Student: The target is a retroviral aspartyl protease from Austropuccinia psidii MF-1: MDLIHVQDAKMQKPKPSRGKGYTAGSSCITDIVINKKEAKIHLDSGAFCTFLGKDYLGIIYTDWQETLMQIEGTKFSSFSQDMHPLGILEAEMIFAHPAGSIRLKFELVVMNNFTSQHFILGSDYLVIYGIDVTNHKDRYFNIWENKRQKFALPLEKR

The starting design is a 65-residue minibinder: GVEYLLFSFKRNGRTVYKLIFADSDSPDGRAKQRFLTEEEVRDIDRKSGGNEAQAIKLWKEIMAQ

In silico complex, binder last:
């Protein structure tokens, strides 16, 4: 299946999303492909950053120690005492769409102590890629391209 | 309230700084991210004098640009 859309946050200015979603707890989950493996990602507008835990990283990337960019210094306000950034992972996530694959690039924060078996896609990238979650009966989310075209993708059932 | 993560890392032999910042009082309440130069980080550290509340005010100004 050919790629229909590729975005890289490093080369785009942030664009505000016109659609407003709401967080429905853990029910805003979808499947993606990363490092040629199927994985789950939680679309969480309540999270200010996009991240995953070290344990899940080890499942997705067997060579994660060589892949992880080391953080040299950090300041942060919102993480618990038990959860600290370890490093940065540059990665591409592939979202399946009936018309083709959508490939999005991320700089993911890797946390020492986040045990969930999914990524958290937070507000930092939801804004950049124009991702909104519908707060209605239709259980889907949209990825926007420059406010001209949207790609609707399904969410898992609650 | 304010949530933030400021970190640095090496890319292509150079130090890159990144700030992820969210202010729940902003109109959309969404996080923003911006790369910062080492000079910008040092300037904010100087102006804030190591005070977190002052640094947050300066970060709000930068993110509004």
């Amino acid at each position: 299946m050919d790629l229909i859309h590729v975005q890289d946050a490093k080369m785009q200015k942030p664009k505000p999303s016109r659609g407003k979603g709401y967080t429905a707890g853990s029910s805003c989950i979808t499947d993606i492909v990363i490092n040629k493996k199927e994985a789950k990602i939680h679309l969480d507008s309540g999270a200010f950053c996009t991240f995953l835990g070290k344990d899940y990283l080890g499942i997705i990337y067997t060579d994660w120690q060589e892949t992880l960019m080391q953080i040299e210094g950090t300041k942060f306000s919102s993480f618990s005492q038990d959860m600290h950034p370890l490093g940065i992972l540059e990665a591409e996530m592939i979202f399946a769409h009936p018309a083709g694959s959508i490939r999005l690039k991320f700089e993911l924060v890797v946390m020492n102590n986040f045990t969930s078996q999914h990524f958290i896609l937070g507000s930092d990238y939801l804004v950049i890629y124009g991702i909104d979650v519908t707060n209605h009966k239709d259980r889907y989310f949209n990825i926007w391209e420059n406010k001209r075209q949207k790609f609707a993708l399904p969410l898992e059932k609650r | 309230g304010v949530e933030y993560l400021l970190f640095s890392f090496k890319r292509n032999g150079r130090t890159v700084y990144k700030l992820i910042f969210a202010d729940s009082d902003s109109p959309d309440g969404r996080a923003k991210q911006r790369f910062l130069t080492e000079e910008e980080v040092r300037d904010i550290d100087r102006k804030s004098g190591g005070n977190e509340a002052q640094a947050i005010k300066l970060w709000k100004e930068i993110m509004a640009q």

Where do they meet?

Tutor: The binder's first strand forms backbone hydrogen bonds along a target loop, from Glu72 to Ser77, and rests side chains on the target's hydrophobic Phe48, Ile71, Ile88 and Val109. A binder loop and the third strand reach a helical stretch of the target, Ser123 to Ile128. However plausible they seem, all the structures and binding effects here are computed, not measured.

Student: What happens when the binder takes Val2→Thr and Ala31→Asn?

Tutor: The pair is predicted to be harmless. Position 2, on the first strand, only grazes the target either way. In the loop, Ala31 lies against target Phe48, Ser123 and Asp124, whereas asparagine keeps only Ser123 but hydrogen-bonds to it, perhaps an even trade. The starting design remains the incumbent, our best so far and the basis for the next mutant.

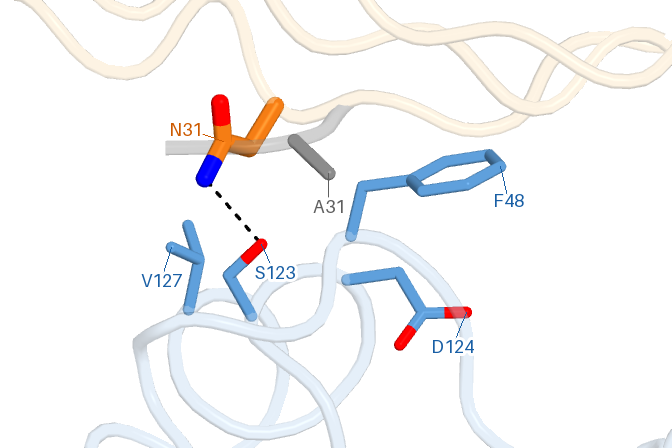
Ala31→Asn beside target Phe48, Ser123 and Asp124, with the old side chain gray, the new one orange and target residues blue. In every panel, a dashed line is a polar contact in that particular model; only those that persist from model to model count as bonds in the text.

Student: How about Tyr4→Gly with Phe7→Glu?

Tutor: That is a large predicted loss. On the first strand, Tyr4 covers target Lys75, Phe76 and Ser77, while Phe7 meets target Ile71, Thr74 and Ile88. The mutant cannot be placed reliably. Glycine may loosen the strand, and glutamate would bring charge to a greasy surface, but their effects cannot be separated.

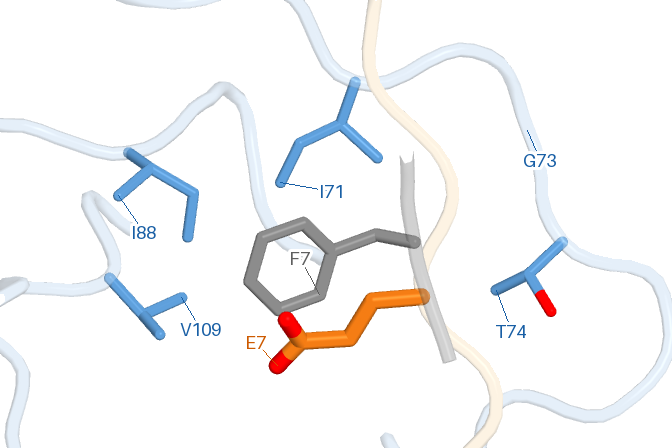
Phe7→Glu with target Ile71, Thr74 and Ile88.

Student: And Lys18→Asp, on the second strand?

Tutor: Predicted affinity is about the same. Lysine makes a salt bridge to target Glu107 and a hydrogen bond to target Tyr125. Aspartate loses both and puts a negative charge near that glutamate, so these contacts do not explain the tolerance. The incumbent stays.

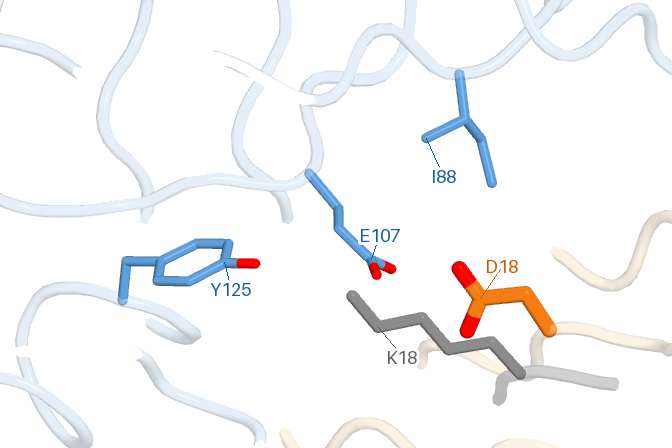
Lys18→Asp with target Glu107 and Tyr125.

Student: What about Glu3→Tyr and Leu5→Ile, both on the first strand?

Tutor: They are predicted to be harmless, though neither is carried forward. Tyrosine still touches target Phe48. Isoleucine, as hydrophobic as leucine and the same size, keeps its target partners: Phe48, Phe76, Phe79, Pro85 and Val109.

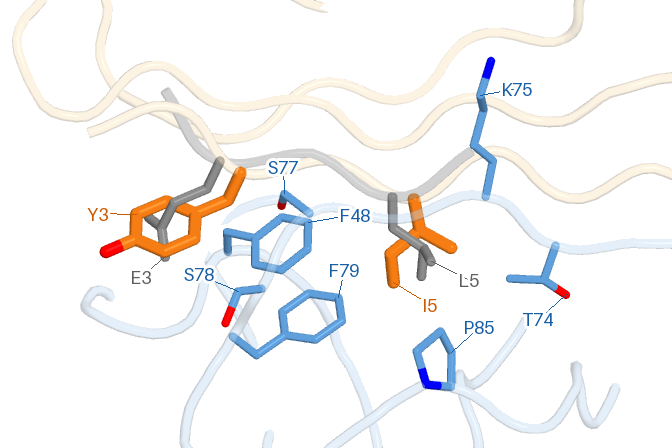
Leu5→Ile and Glu3→Tyr with target Phe48, Phe79 and Pro85.

Student: Does Thr15→Lys change anything?

Tutor: The modelled interaction holds steady, so the incumbent stands. Either residue at this loop position merely brushes target Glu72, and the added positive charge forms no salt bridge with it.

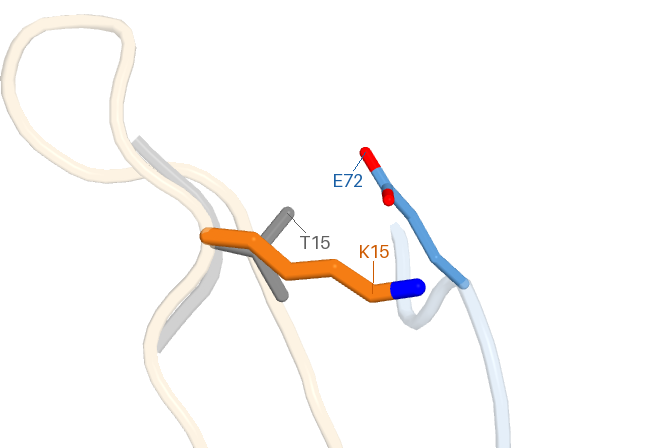
Thr15→Lys near target Glu72.

Student: What does Gln33→Ser do?

Tutor: It is expected to reduce affinity. From the third strand, glutamine hydrogen-bonds to the backbone of target Asp124 and leans on target Tyr125 and Ile128. The mutant has no dependable bound arrangement, but serine is probably too short to span that gap.

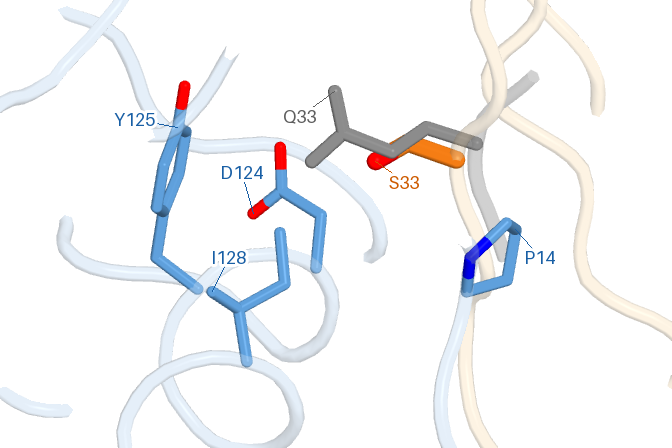
Gln33→Ser with target Asp124, Tyr125 and Ile128.

Student: And Leu5→Asp?

Tutor: This is predicted to be harmful. Leucine nestles in the hydrophobic patch around target Phe48, Pro85 and Val109. Where the mutant would sit is uncertain, but burying a charge there should be costly. Since isoleucine is tolerated, a nonpolar side chain seems more important than its exact shape.

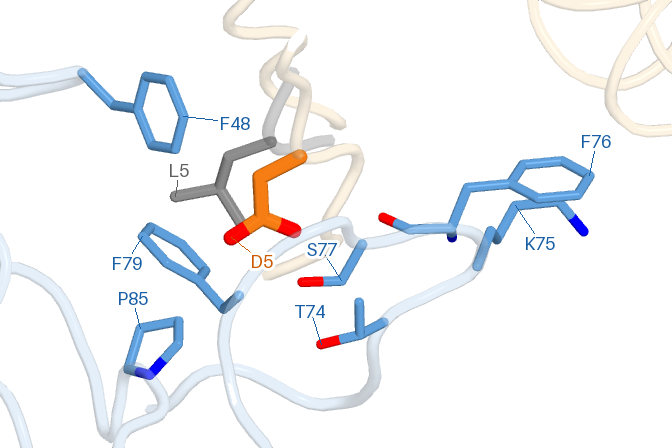
Leu5→Asp with target Phe48, Phe76, Phe79 and Pro85.

Student: What comes of Ser8→Asn with Arg30→Asn?

Tutor: The modelled interaction gets stronger, and this mutant becomes the incumbent. On the first strand, Asn8 keeps serine's backbone pairing with target Glu72 and Gly73, while its longer side chain adds packing and a hydrogen bond to Glu72. Loop residue 30 touches target Val127 before and after. Nearby, binder Ala31 and Gln33 gain hydrogen bonds to target Ser123 and Asp124, respectively. Either substitution could be responsible.

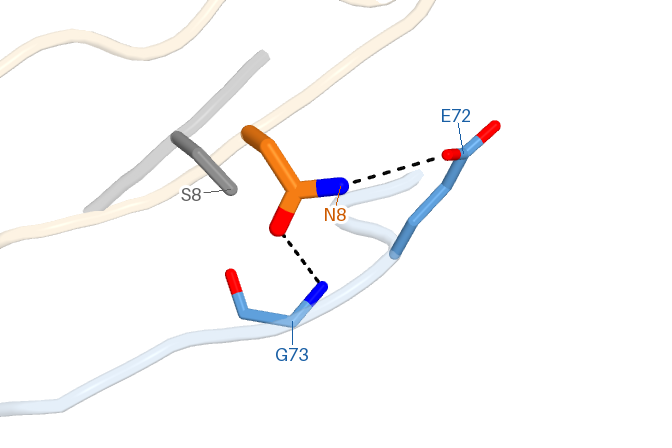
Ser8→Asn with target Glu72 and Gly73.

Student: From there, what about Asn8→His with Gln33→Ser?

Tutor: The result is a predicted loss. Histidine preserves the backbone pairing with target Glu72 and Gly73 but lacks asparagine's additional hydrogen bonds. Ser33 loses the bond to target Asp124 and hardly reaches the helix. That substitution is already unfavorable alone, so histidine's share is unclear.

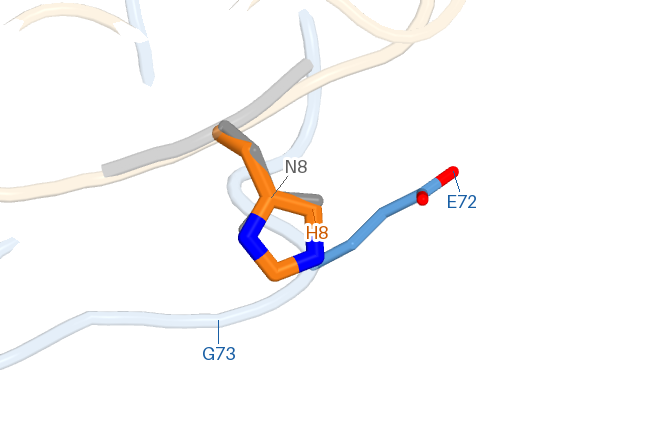
Asn8→His with target Glu72 and Gly73.

Student: How does Leu6→Phe fare?

Tutor: It is expected to enhance affinity greatly. Leucine at this first-strand position contributes only backbone hydrogen bonds, to target Thr74 and Lys75. Phenylalanine pairs with the backbone of target Lys75 and Phe76 and also packs against both. Its broad ring probably helps seat the strand along the target loop. The new incumbent carries Phe6, Asn8 and Asn30.

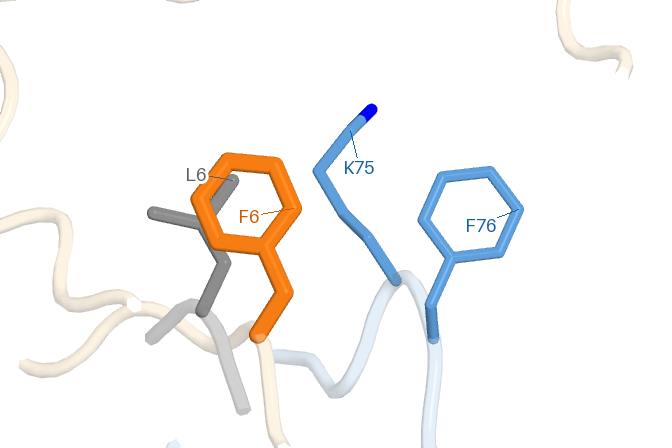
Leu6→Phe with target Lys75 and Phe76.

Student: Suppose we add Glu3→Gln and Gln33→Phe?

Tutor: The modelled interaction gets weaker. Residue 3 stays against target Phe48. Phe33 retains contact with target Asp124 and Tyr125 and adds Ile128, but its ring cannot supply glutamine's hydrogen bond to Asp124. Extra packing may not repay that bond, although the substitution is not isolated here.

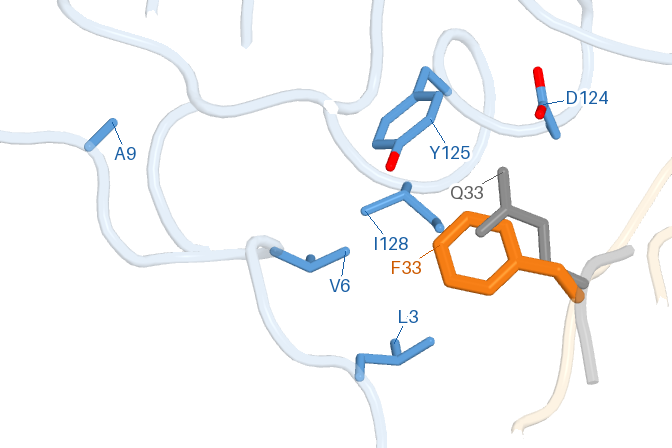
Gln33→Phe with target Asp124, Tyr125 and Ile128.

Student: And Leu5→Gln together with Phe7→Val?

Tutor: They are predicted to be very harmful. In the incumbent, Leu5 contacts the target's Phe48 patch, and Phe7 contacts target Ile71 and Ile88. No trustworthy complex emerges for the mutant. Making one side chain polar while shrinking the other plausibly undermines the hydrophobic center of the interface.

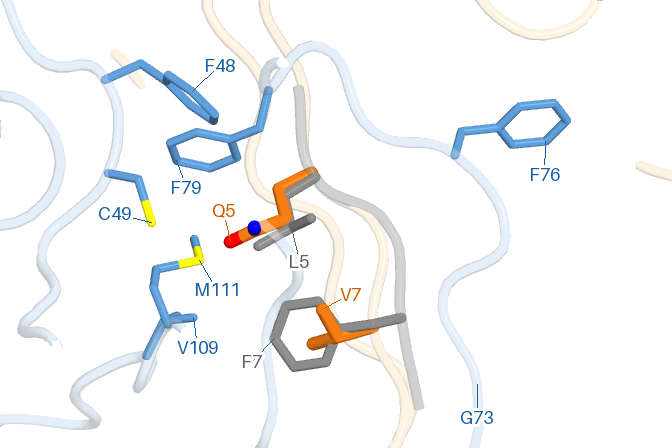
Leu5→Gln and Phe7→Val, with the mutant laid onto the incumbent's pose, near target Phe48, Phe76 and Val109.

Student: What about Asp28→Met with Gln33→Asp?

Tutor: Expect a large drop in predicted affinity. Loop residue 28 goes from no lasting contact to a glancing one with target Ile128. Asp33 gives up glutamine's hold on target Asp124 and Tyr125, and binder Ala31 loses its hydrogen bond to target Ser123. A shorter, negative side chain probably suits the acidic Asp124 poorly, though methionine may contribute too.

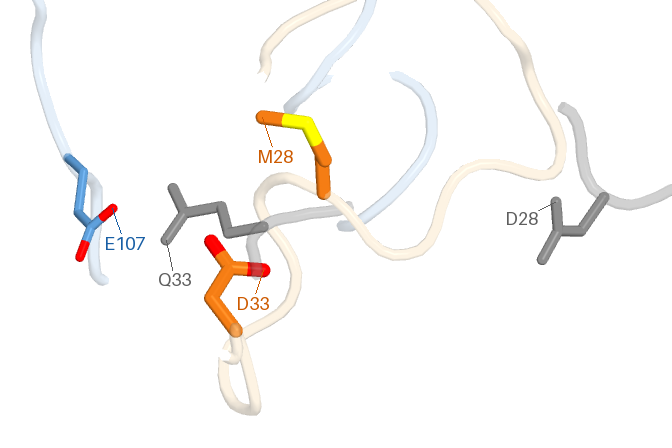
Gln33→Asp and Asp28→Met, with the old binder laid onto the new pose and target Glu107 drawn.

Student: How do Phe7→Tyr and Ala31→Tyr do?

Tutor: The modelled interaction gets much weaker. Tyr7 still meets target Ile71 and Ile88 and adds Thr74, but brings a hydroxyl into largely nonpolar surroundings. Tyr31 touches only target Ser123, losing alanine's backbone hydrogen bond there and its contacts with target Phe48 and Asp124. The hydroxyl, the bulk in the loop, or both could be at fault.

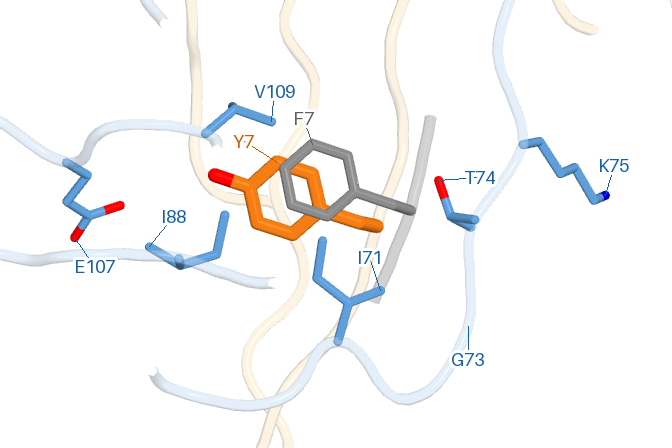
Phe7→Tyr with target Ile71, Thr74 and Ile88.

Student: And Phe7→Ala with Ala22→Pro?

Tutor: That pair is expected to reduce affinity. Ala7 keeps target Ile71 but no longer reaches Ile88. On the second strand, residue 22 loses its faint contact with target Phe48. Removing the ring probably leaves hydrophobic surface uncovered, and proline may also distort its strand.

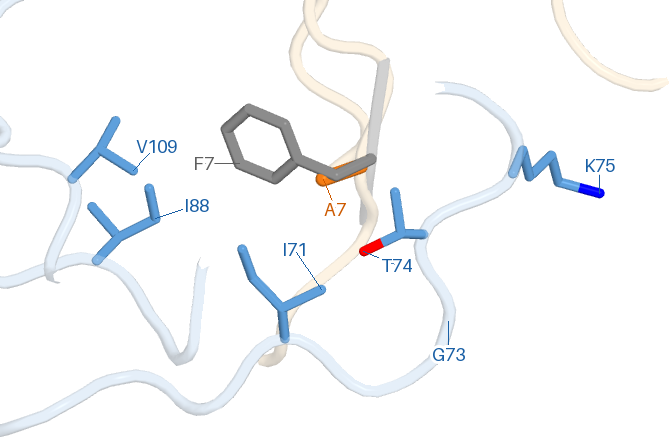
Phe7→Ala with target Ile71 and Ile88.

Student: What follows from Thr15→Asn and Ala31→Phe?

Tutor: A large predicted loss. Residue 15 sheds only a marginal contact with target Glu72. Phe31 reaches target Val127 but loses Phe48 and the backbone hydrogen bond to Ser123, while binder Asn30 comes away from Val127. The resemblance to the Tyr31 mutant suggests that a ring crowds this loop, although neither appears alone.

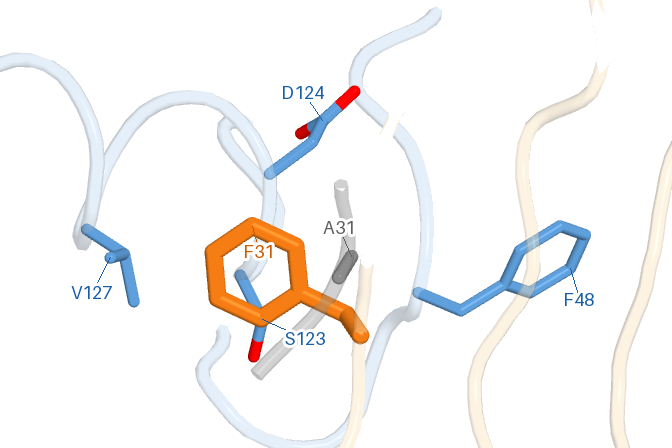
Ala31→Phe with target Phe48, Ser123, Asp124 and Val127.

Student: What about Glu3→Phe with Asn8→Lys?

Tutor: The combination is predicted to be harmful. Residue 3 again stays on target Phe48. Lys8 keeps the backbone pairing and touches target Glu72, but loses asparagine's extra hydrogen bond without forming a salt bridge. A well-placed amide may matter more than opposite charge, though Phe3 could share the blame.

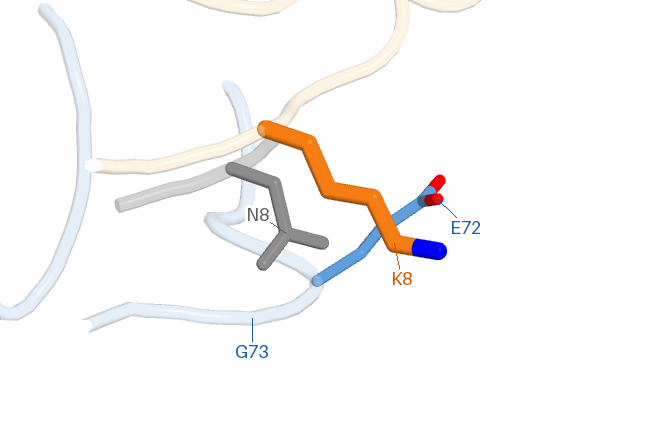
Asn8→Lys with target Glu72 and Gly73.

Student: And Arg11→Pro with Phe35→Tyr?

Tutor: Together they are predicted to be helpful, and both join the incumbent. Loop residue 11 surrenders its salt bridges to target Glu90 and Glu107, and proline only skims target Met69 and Glu90. On the third strand, residue 35 trades contact with target Lys10 for packing and a hydrogen bond with Glu107, which binder Phe9 now touches too. Tyrosine's hydroxyl may take over from arginine while proline stiffens the loop, but neither can be credited alone.

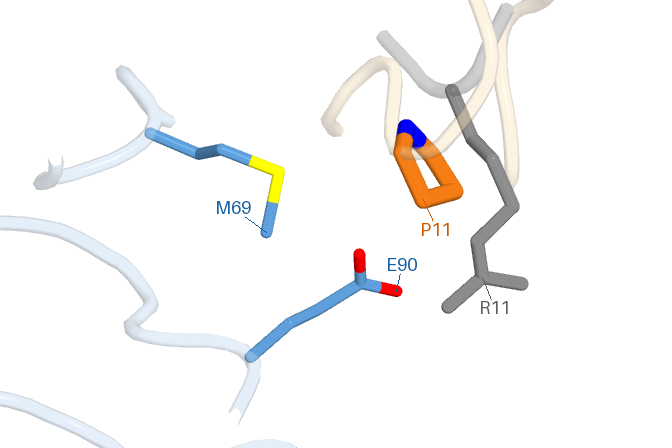
Arg11→Pro near target Met69 and Glu90, with the old binder laid onto the new pose.

Student: Which design is best overall?

Tutor: The one carrying Leu6→Phe, Ser8→Asn, Arg11→Pro, Arg30→Asn and Phe35→Tyr, a large predicted gain over the start: GVEYLFFNFKPNGRTVYKLIFADSDSPDGNAKQRYLTEEEVRDIDRKSGGNEAQAIKLWKEIMAQ

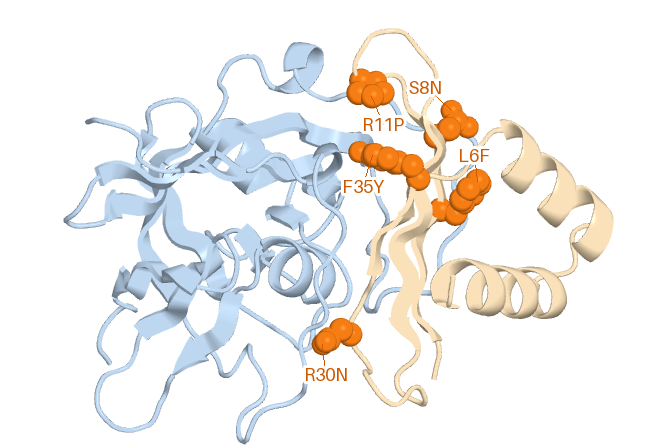
The whole final complex, with the target pale blue, the binder pale orange and side chains that differ from the start as orange spheres.

Student: So what does this target want from a binder?

Tutor: The predictions favor a strand paired with the target's loop and anchored by hydrophobic side chains: leucine or isoleucine at binder position 5 and phenylalanine at 7. Phenylalanine at 6, against target Lys75, gives the clearest predicted gain from one substitution.

Around that core, they favor neutral hydrogen-bonding side chains facing the target's acids: binder Asn8 to Glu72, Gln33 to Asp124 and Tyr35 to Glu107. The support for Asn8 is shared with Asn30, and that for Tyr35 with Pro11. Binder positions 2, 3, 15 and 18 appear more forgiving.

Position 31 seems best kept small, as alanine or asparagine, so avoid a ring there. The predictions also argue against polar residues at 5, smaller or more polar ones at 7, and anything at 33 that lacks glutamine's reach or its hydrogen bond.